# Side-chain replacements in a minibinder against YbeY

The target was endoribonuclease YbeY from Candidatus Kuenenbacteria.

Target sequence: MIAIANHTHYQVPHKLVKTVLNKSCRVLKIKATELSVVFVTSAEIRKLNQTYRRQDKPTDVLSFVYCYKRGTLDGEIIICYKLTQRNAEKYRQSVNQEISRLLVHSLLHLIGYDHKETCSAKKMEALENKLINL

Starting binder sequence: PSPSARERQKATLRKNAPQFAAAFLNVANGGPPDPEFTPEQREGFELLQADPEVREELRRAVNENPPDTGRERLERLEALILAFADRLQ

Backbone model:
């Protein structure tokens, strides 16, 4: 089940979020039993980033895996709508395209992909591109 | 470690308990190790992982079934790390 919460004044794309995550989970063979997406303010995500990452800098997304076993996922994806909007403008993408990218990226992180090593980063990027273009 | 080194280790654990809770939860679920730690943070996280008793407490908090939401699991892990810091000799 994919739950969506909105702590902002923006209208957020519920159907897009569910569509992108449901398609991605199907391809990745994941059962998302307790997956929430929370749209938050810049102040909220900065506080979370400081608390759990000790980074006092802007971020457009944070994710937390709570349980991932036997293909079953329980987790949370936290998106700053305002920073996502600003990044979409910077990269000449729609906000929905940028949200889709963040959702796919976060989902791969939740199930254990990383991008810290060059080889892992290329593998993750290829899979991200595949999932975004479904 | 010297008494002053031990006090620094306790302070590091207390200061970083929320970060260490999030990192432990990620690693316990098959995620990669956190490369963003400072050397001081890495030392504290390794101390946490090296103690078999606290590791088992943290593992049970991740896997066993109290009526916890996801954020409550982070808070519970943080509390266990703070308790470990308090009893570190």
């Amino acid at each position: 089940m994919i739950a969506i919460a909105n702590h902002t004044h923006y209208q957020v794309p519920h159907k897009l979020v569910k569509t992108v995550l449901n398609k991605s989970c199907r391809v990745l063979k994941i059962k998302a039993t307790e997956l929430s997406v929370v749209f938050v303010t810049s102040a909220e995500i900065r506080k979370l980033n400081q608390t759990y990452r000790r980074q006092d800098k802007p971020t457009d997304v944070l994710s937390f895996v709570y349980c991932y076993k036997r293909g079953t996922l329980d987790g949370e994806i936290i998106i700053c709508y305002k920073l996502t909007q600003r990044n979409a403008e910077k990269y000449r993408q729609s906000v929905n395209q940028e949200i889709s990218r963040l959702l796919v990226h976060s989902l791969l992180h939740l199930i254990g992909y990383d991008h810290k090593e060059t080889c892992s980063a290329k593998k993750m990027e290829a899979l991200e591109n595949k999932l975004i273009n479904l | 470690p010297s008494p002053s080194a031990r006090e620094r280790q306790k302070a590091t654990l207390r200061k970083n308990a929320p970060q260490f809770a999030a990192a432990f939860l990620n690693v316990a679920n098959g995620g990669p190790p956190d490369p963003e730690f400072t050397p001081e943070q890495r030392e504290g996280f390794e101390l946490l992982q090296a103690d078999p008793e606290v590791r088992e407490e943290l593992r049970r908090a991740v896997n066993e079934n109290p009526p916890d939401t996801g954020r409550e699991r982070l808070e519970r892990l943080e509390a266990l790390i703070l308790a470990f810091a308090d009893r570190l000799q």

All structures and binding outcomes described here were computed rather than measured.

## Helix 1 and the loops

The first variant carried G31M, at a binder loop glycine with no stable target contact. Where this replacement was made, predicted affinity climbed sharply. M31 packed against target V65 and G112, and binder D34 gained a salt bridge and a backbone hydrogen bond with target R53, although two contacts elsewhere were lost. Methionine probably filled space that glycine left empty. This variant became the parent sequence.

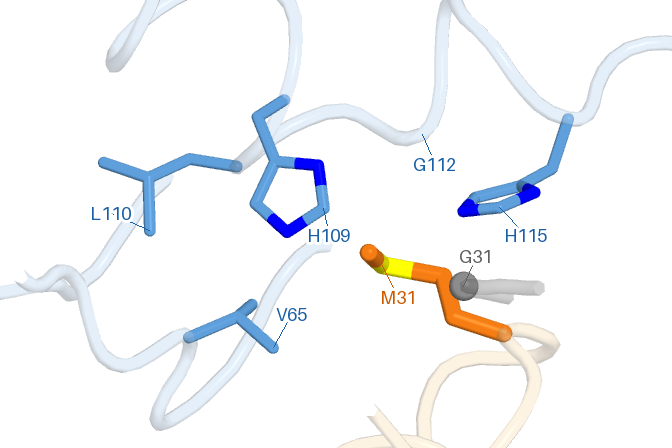
G31M is shown with the old residue in gray, the new one in orange, and target V65, H109, L110, G112 and H115 in blue. Throughout, dashed lines are the polar contacts of just the one model drawn; the discussion ignores those that don't recur across predictions.

P32L and V62Y changed loop residues that lay against target H115 and grazed target Y66, respectively. The pair made for a far worse predicted binder and was dropped. No reliable bound arrangement emerged, so contacts could not show whether lost proline rigidity or added bulk mattered.

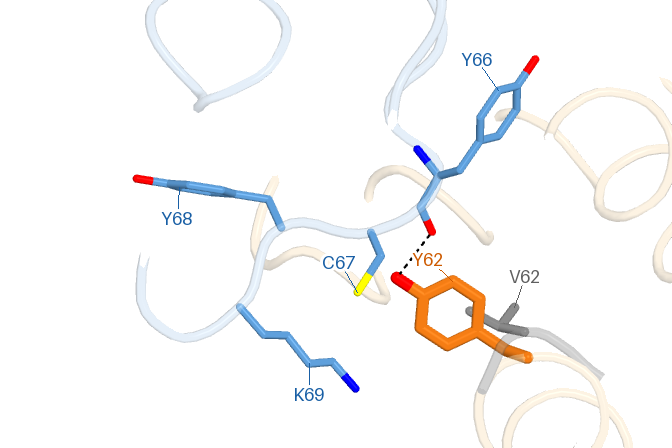
V62Y is shown beside target Y66, C67, Y68 and K69.

L25Y and L74F enlarged two leucines, the first touching target Y66 and the second target Y52, F64 and Y66. As a result, much predicted affinity was lost, and the parent sequence stood. The binder could not be placed with confidence. Two additional rings may have crowded this aromatic patch.

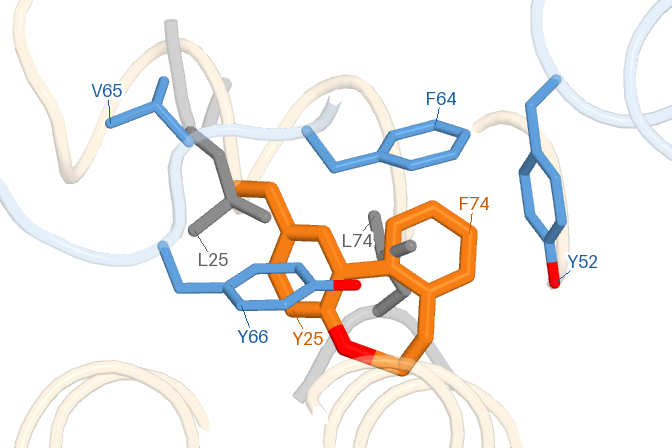
L74F and L25Y are shown with target Y52, F64, V65 and Y66.

A23Q altered a helix 1 alanine that had no lasting contact with the target. With it, the modelled binder held the target far less firmly, and the variant was set aside. Q23 found no partner either, while binder D34 and P35 lost their contacts with target R53. This suggested an indirect disturbance of the loop in this particular sequence.

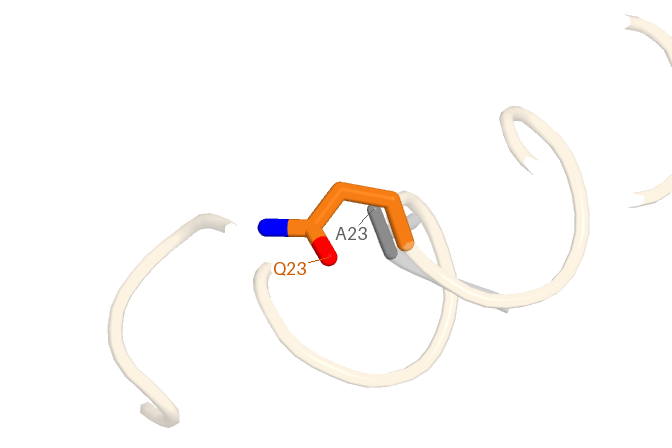
A23Q is shown with no target residue near enough to draw.

N16V and R71N replaced an asparagine hydrogen-bonded to target R54 and an arginine that touched target L48 and formed a salt bridge with target E76. The computed interface was far worse than that of the parent sequence, which was retained. No dependable complex was obtained, and the cost could not be assigned to either replacement.

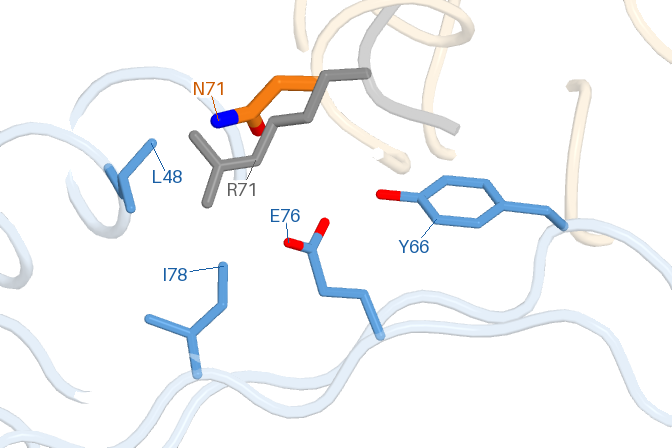
R71N is shown with target L48, Y66, E76 and I78.

P35V changed a loop proline resting on target R53. The modelled interface was plausibly as stable as before, and the variant was not adopted. V35 rested on the same arginine, suggesting that either small nonpolar side chain could provide this packing.

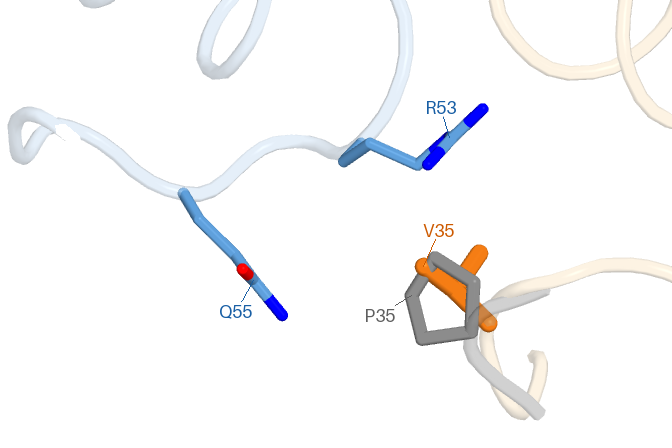
P35V is shown beside target R53 and Q55.

## Helices 1 and 4 and their surroundings

L25F, G70Q, R71Y and L74R were made together. Binder L25 and, marginally, G70 had touched target Y66; R71 had met target L48 and E76; and L74 had sat among target Y52, F64 and Y66. Predicted affinity fell steeply, and the parent sequence stayed. No trustworthy binding mode was found. A charge in the aromatic patch was one possible cause, but it was not tested separately.

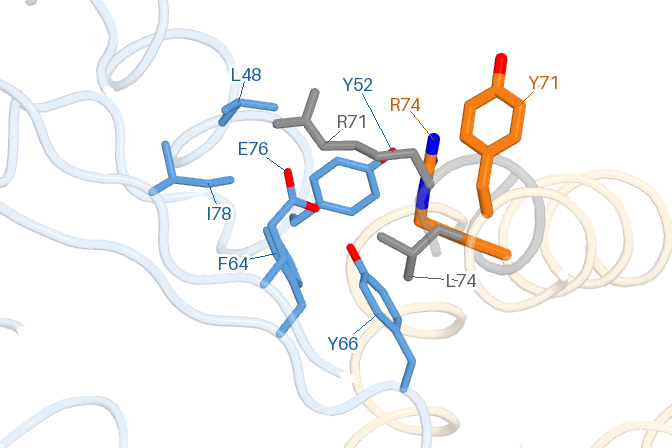
R71Y and L74R are laid onto the earlier design's pose, with target L48, Y52, F64, Y66, E76 and I78.

K15E, Q19M, A23Q and L25F all lay in helix 1. Binder K15 had contacted the like-charged target R54, Q19 had lain along target Y52, R53 and R54, A23 had no steady partner, and L25 had touched target Y66. The set made for a better predicted binder and became the parent sequence. E15 kept the backbone hydrogen bond to target R54, M19 and F25 kept their predecessors' partners, and Q23 brushed target Y52. Relief of charge repulsion and fuller nonpolar packing may have contributed, although neither was isolated. The contacts did not explain why A23Q, harmful alone, was tolerated here.

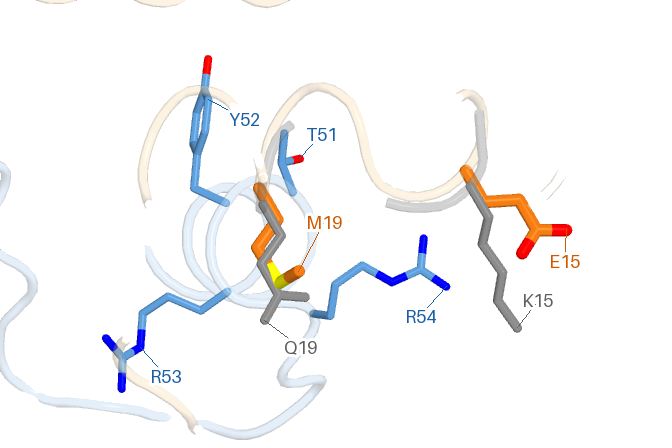
Q19M and K15E are shown with target T51, Y52, R53 and R54.

The next variant combined P18S, A22I, N29V and R71H. Binder P18 had touched target T51 and Y52, and A22 target Y52 and F64; N29 had hydrogen-bonded to the target backbone at Y66 and Y68, and R71 had paired with target E76. Predicted affinity was reduced, and the set was discarded. S18 and I22 kept the same neighbours, H71 hydrogen-bonded to target E76, and V29 only packed against target V65, C67 and Y68. Valine's side chain cannot hydrogen-bond to a strand's backbone, which may account for part of the loss.

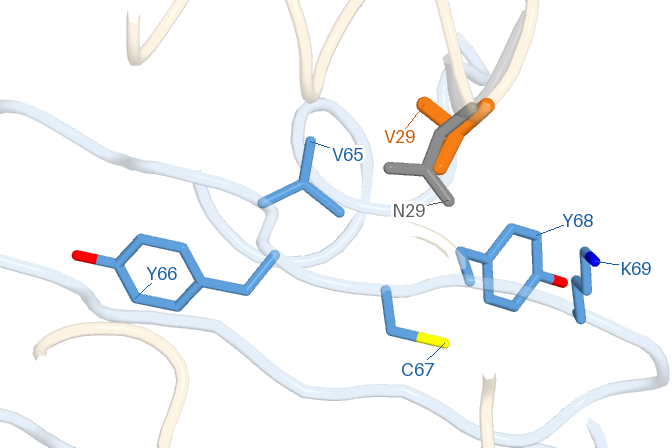
N29V is shown along target residues V65 to K69.

E15D and R71I changed the residues that made a backbone hydrogen bond to target R54 and a salt bridge with target E76. The binder was predicted to hold the target about as firmly, and the parent sequence remained. D15 preserved the hydrogen bond, while I71 lightly touched target L48, Y52, Y66, E76 and I78. The original salt bridge thus seemed dispensable here, perhaps offset by a new one between binder R73 and target E34.

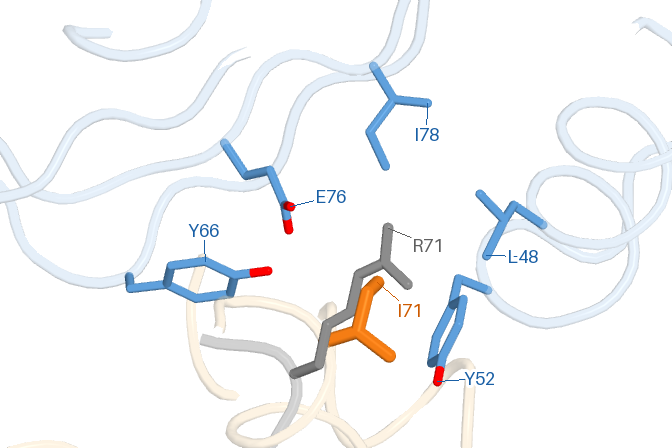
R71I is shown among target L48, Y52, Y66, E76 and I78.

R55Q altered a helix 3 residue with no persistent target contact. The computed interface was likely equal to that of the parent sequence, and the replacement was not kept. Binder Q55 also lacked a partner, consistent with a position outside the interface.

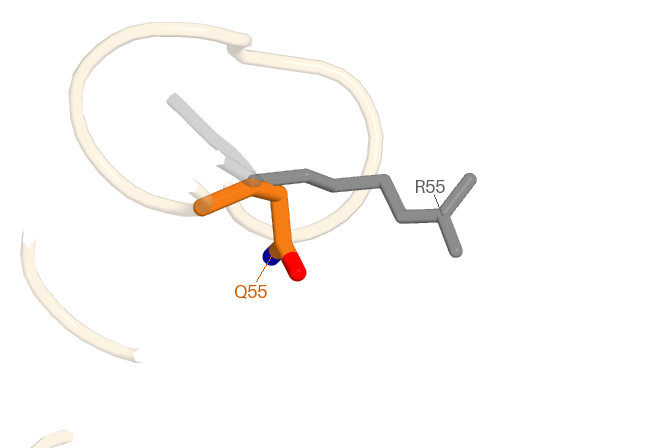
R55Q is shown without target residues, none being close enough.

E15D, N63Q, R71H and L74F came next. Binder E15, N63 and R71 had made polar contacts with target R54, K69 and E76, respectively, and L74 had touched target Y52, F64 and Y66. The modelled interface was plausibly less stable, so the parent sequence was kept. D15 retained its backbone bond, Q63 merely grazed target C67, H71 hydrogen-bonded to target E76, and F74 reached only target Y52. Leucine may fit the aromatic patch better than a rigid ring, although L74F was never tested alone.

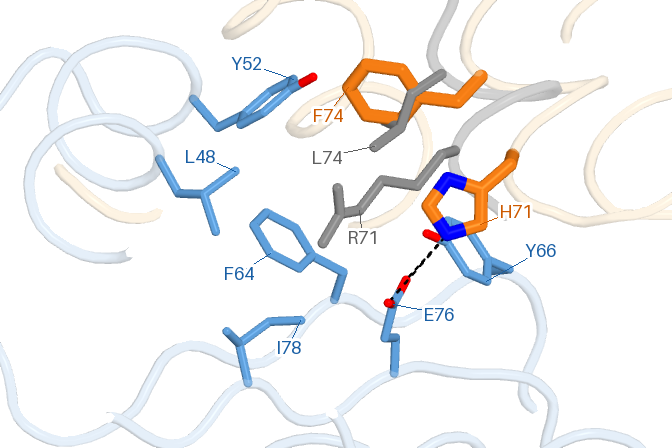
R71H and L74F are shown with target L48, Y52, F64, Y66, E76 and I78.

## The loop at target R53 and the flanking helices

F24L and P35V changed a helix 1 residue without a steady target contact and a proline touching target R53 and Q55. Where both were made, predicted affinity climbed, and the variant became the parent sequence. L24 still had no partner, and V35 touched target R53. Elsewhere, binder V62, E64 and R71 gained contacts with target C67, K69 and Y52, respectively. P35V alone had been neutral in an earlier parent, so F24L may have shifted the binder's internal packing, but it was not isolated.

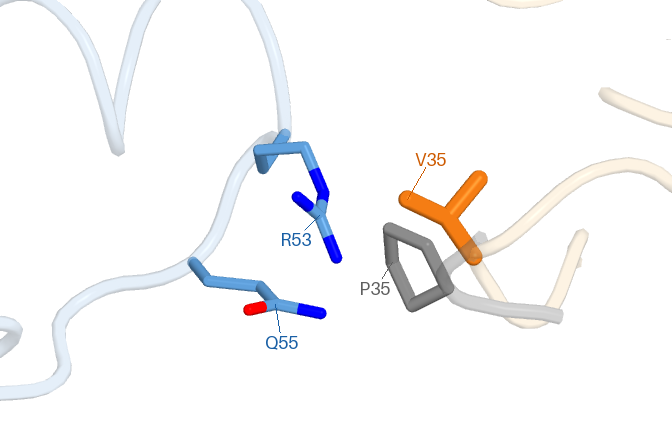
P35V is shown with target R53 and Q55.

V35N replaced the valine lying against target R53. Predicted affinity was neither gained nor lost to any clear extent, and valine was retained. N35 hydrogen-bonded to that arginine's backbone, apparently an even exchange for the packing.

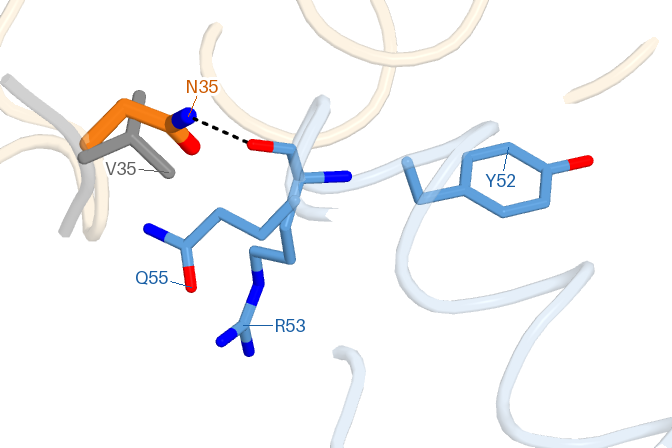
V35N is shown near target Y52, R53 and Q55.

D34Y and R73K altered two charged residues. Binder D34 had made a salt bridge with target R53 and hydrogen bonds with target R53 and H109, while R73 had paired with target D74. The modelled binder held the target less firmly, and the pair was rejected. K73 preserved its salt bridge, whereas Y34 only hydrogen-bonded to the backbone of target H109. Losing the charge pair with target R53 was a plausible cause, though binder V62 and E64 also lost contacts.

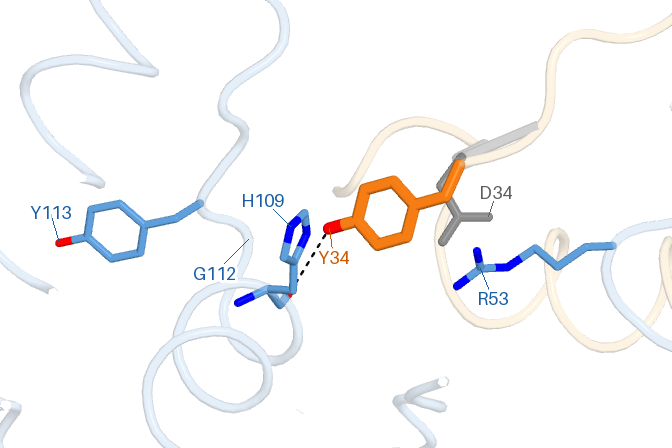
D34Y is shown with target R53, H109, G112 and Y113.

F25D and E78L replaced a ring packed against target Y66 and a glutamate hydrogen-bonded to target Y52. The computed interface was far worse than that of the parent sequence, and neither was carried forward. D25 still lay against target Y66, L78 made no stable contact, and binder E64 lost its hold on target K69 and R70. A carboxylate against an aromatic ring and the missing hydrogen bond could both have been costly.

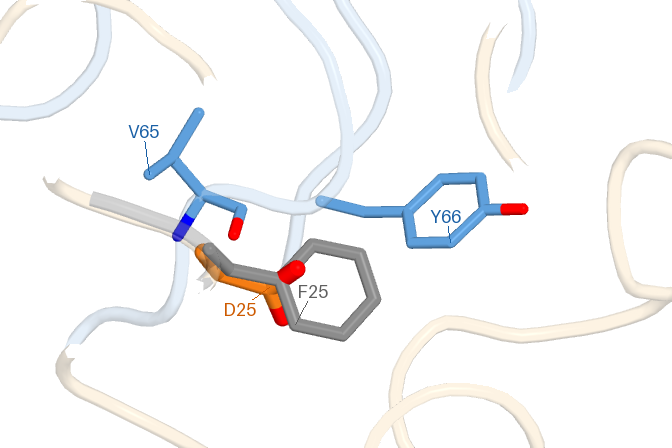
F25D is shown beside target V65 and Y66.

## The whole interface

The best design carried K15E, Q19M, A23Q, F24L, L25F, G31M and P35V. It was predicted to bind far better than the starting sequence, with a confidently modelled interface.

Final binder sequence: PSPSARERQKATLRENAPMFAAQLFNVANGMPPDVEFTPEQREGFELLQADPEVREELRRAVNENPPDTGRERLERLEALILAFADRLQ

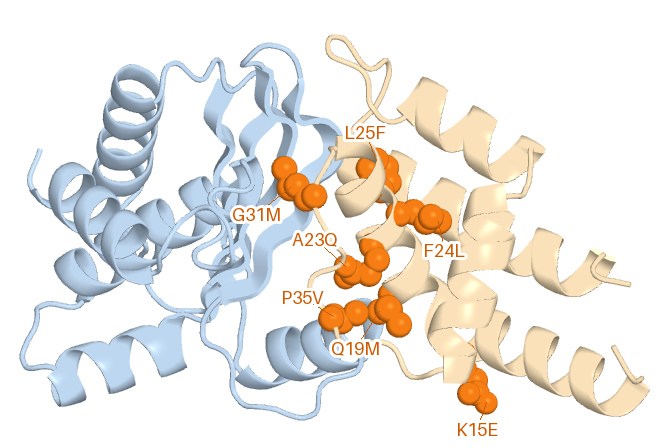
The final complex is shown with the target in pale blue, the binder in pale orange, and side chains that differ from the start as orange spheres.

The predictions favored nonpolar packing at the centre of the site. The clearest case was methionine at binder position 31, against target V65, Y68, I111 and G112. Combined replacements also supported leucine at 74 among target Y52, F64 and Y66, a hydrophobic residue at 25, and methionine at 19.

Around this core, the favored binder had an acidic residue at 15 near target R54, asparagine at 29 bonding to the target strand's backbone, aspartate at 34 facing target R53, a basic residue at 73 facing target D74, and glutamate at 78 reaching target Y52. Binder position 35 accepted proline, valine or asparagine, and position 71 tolerated isoleucine in one combination.

The predictions disfavored variants with a charge at binder position 25 or 74, a ring at 34 or 74, or valine at 29, although each came with other replacements. Glutamine at 23 was costly alone and tolerated in combination, so even a position with little target contact had to be judged within its surrounding sequence.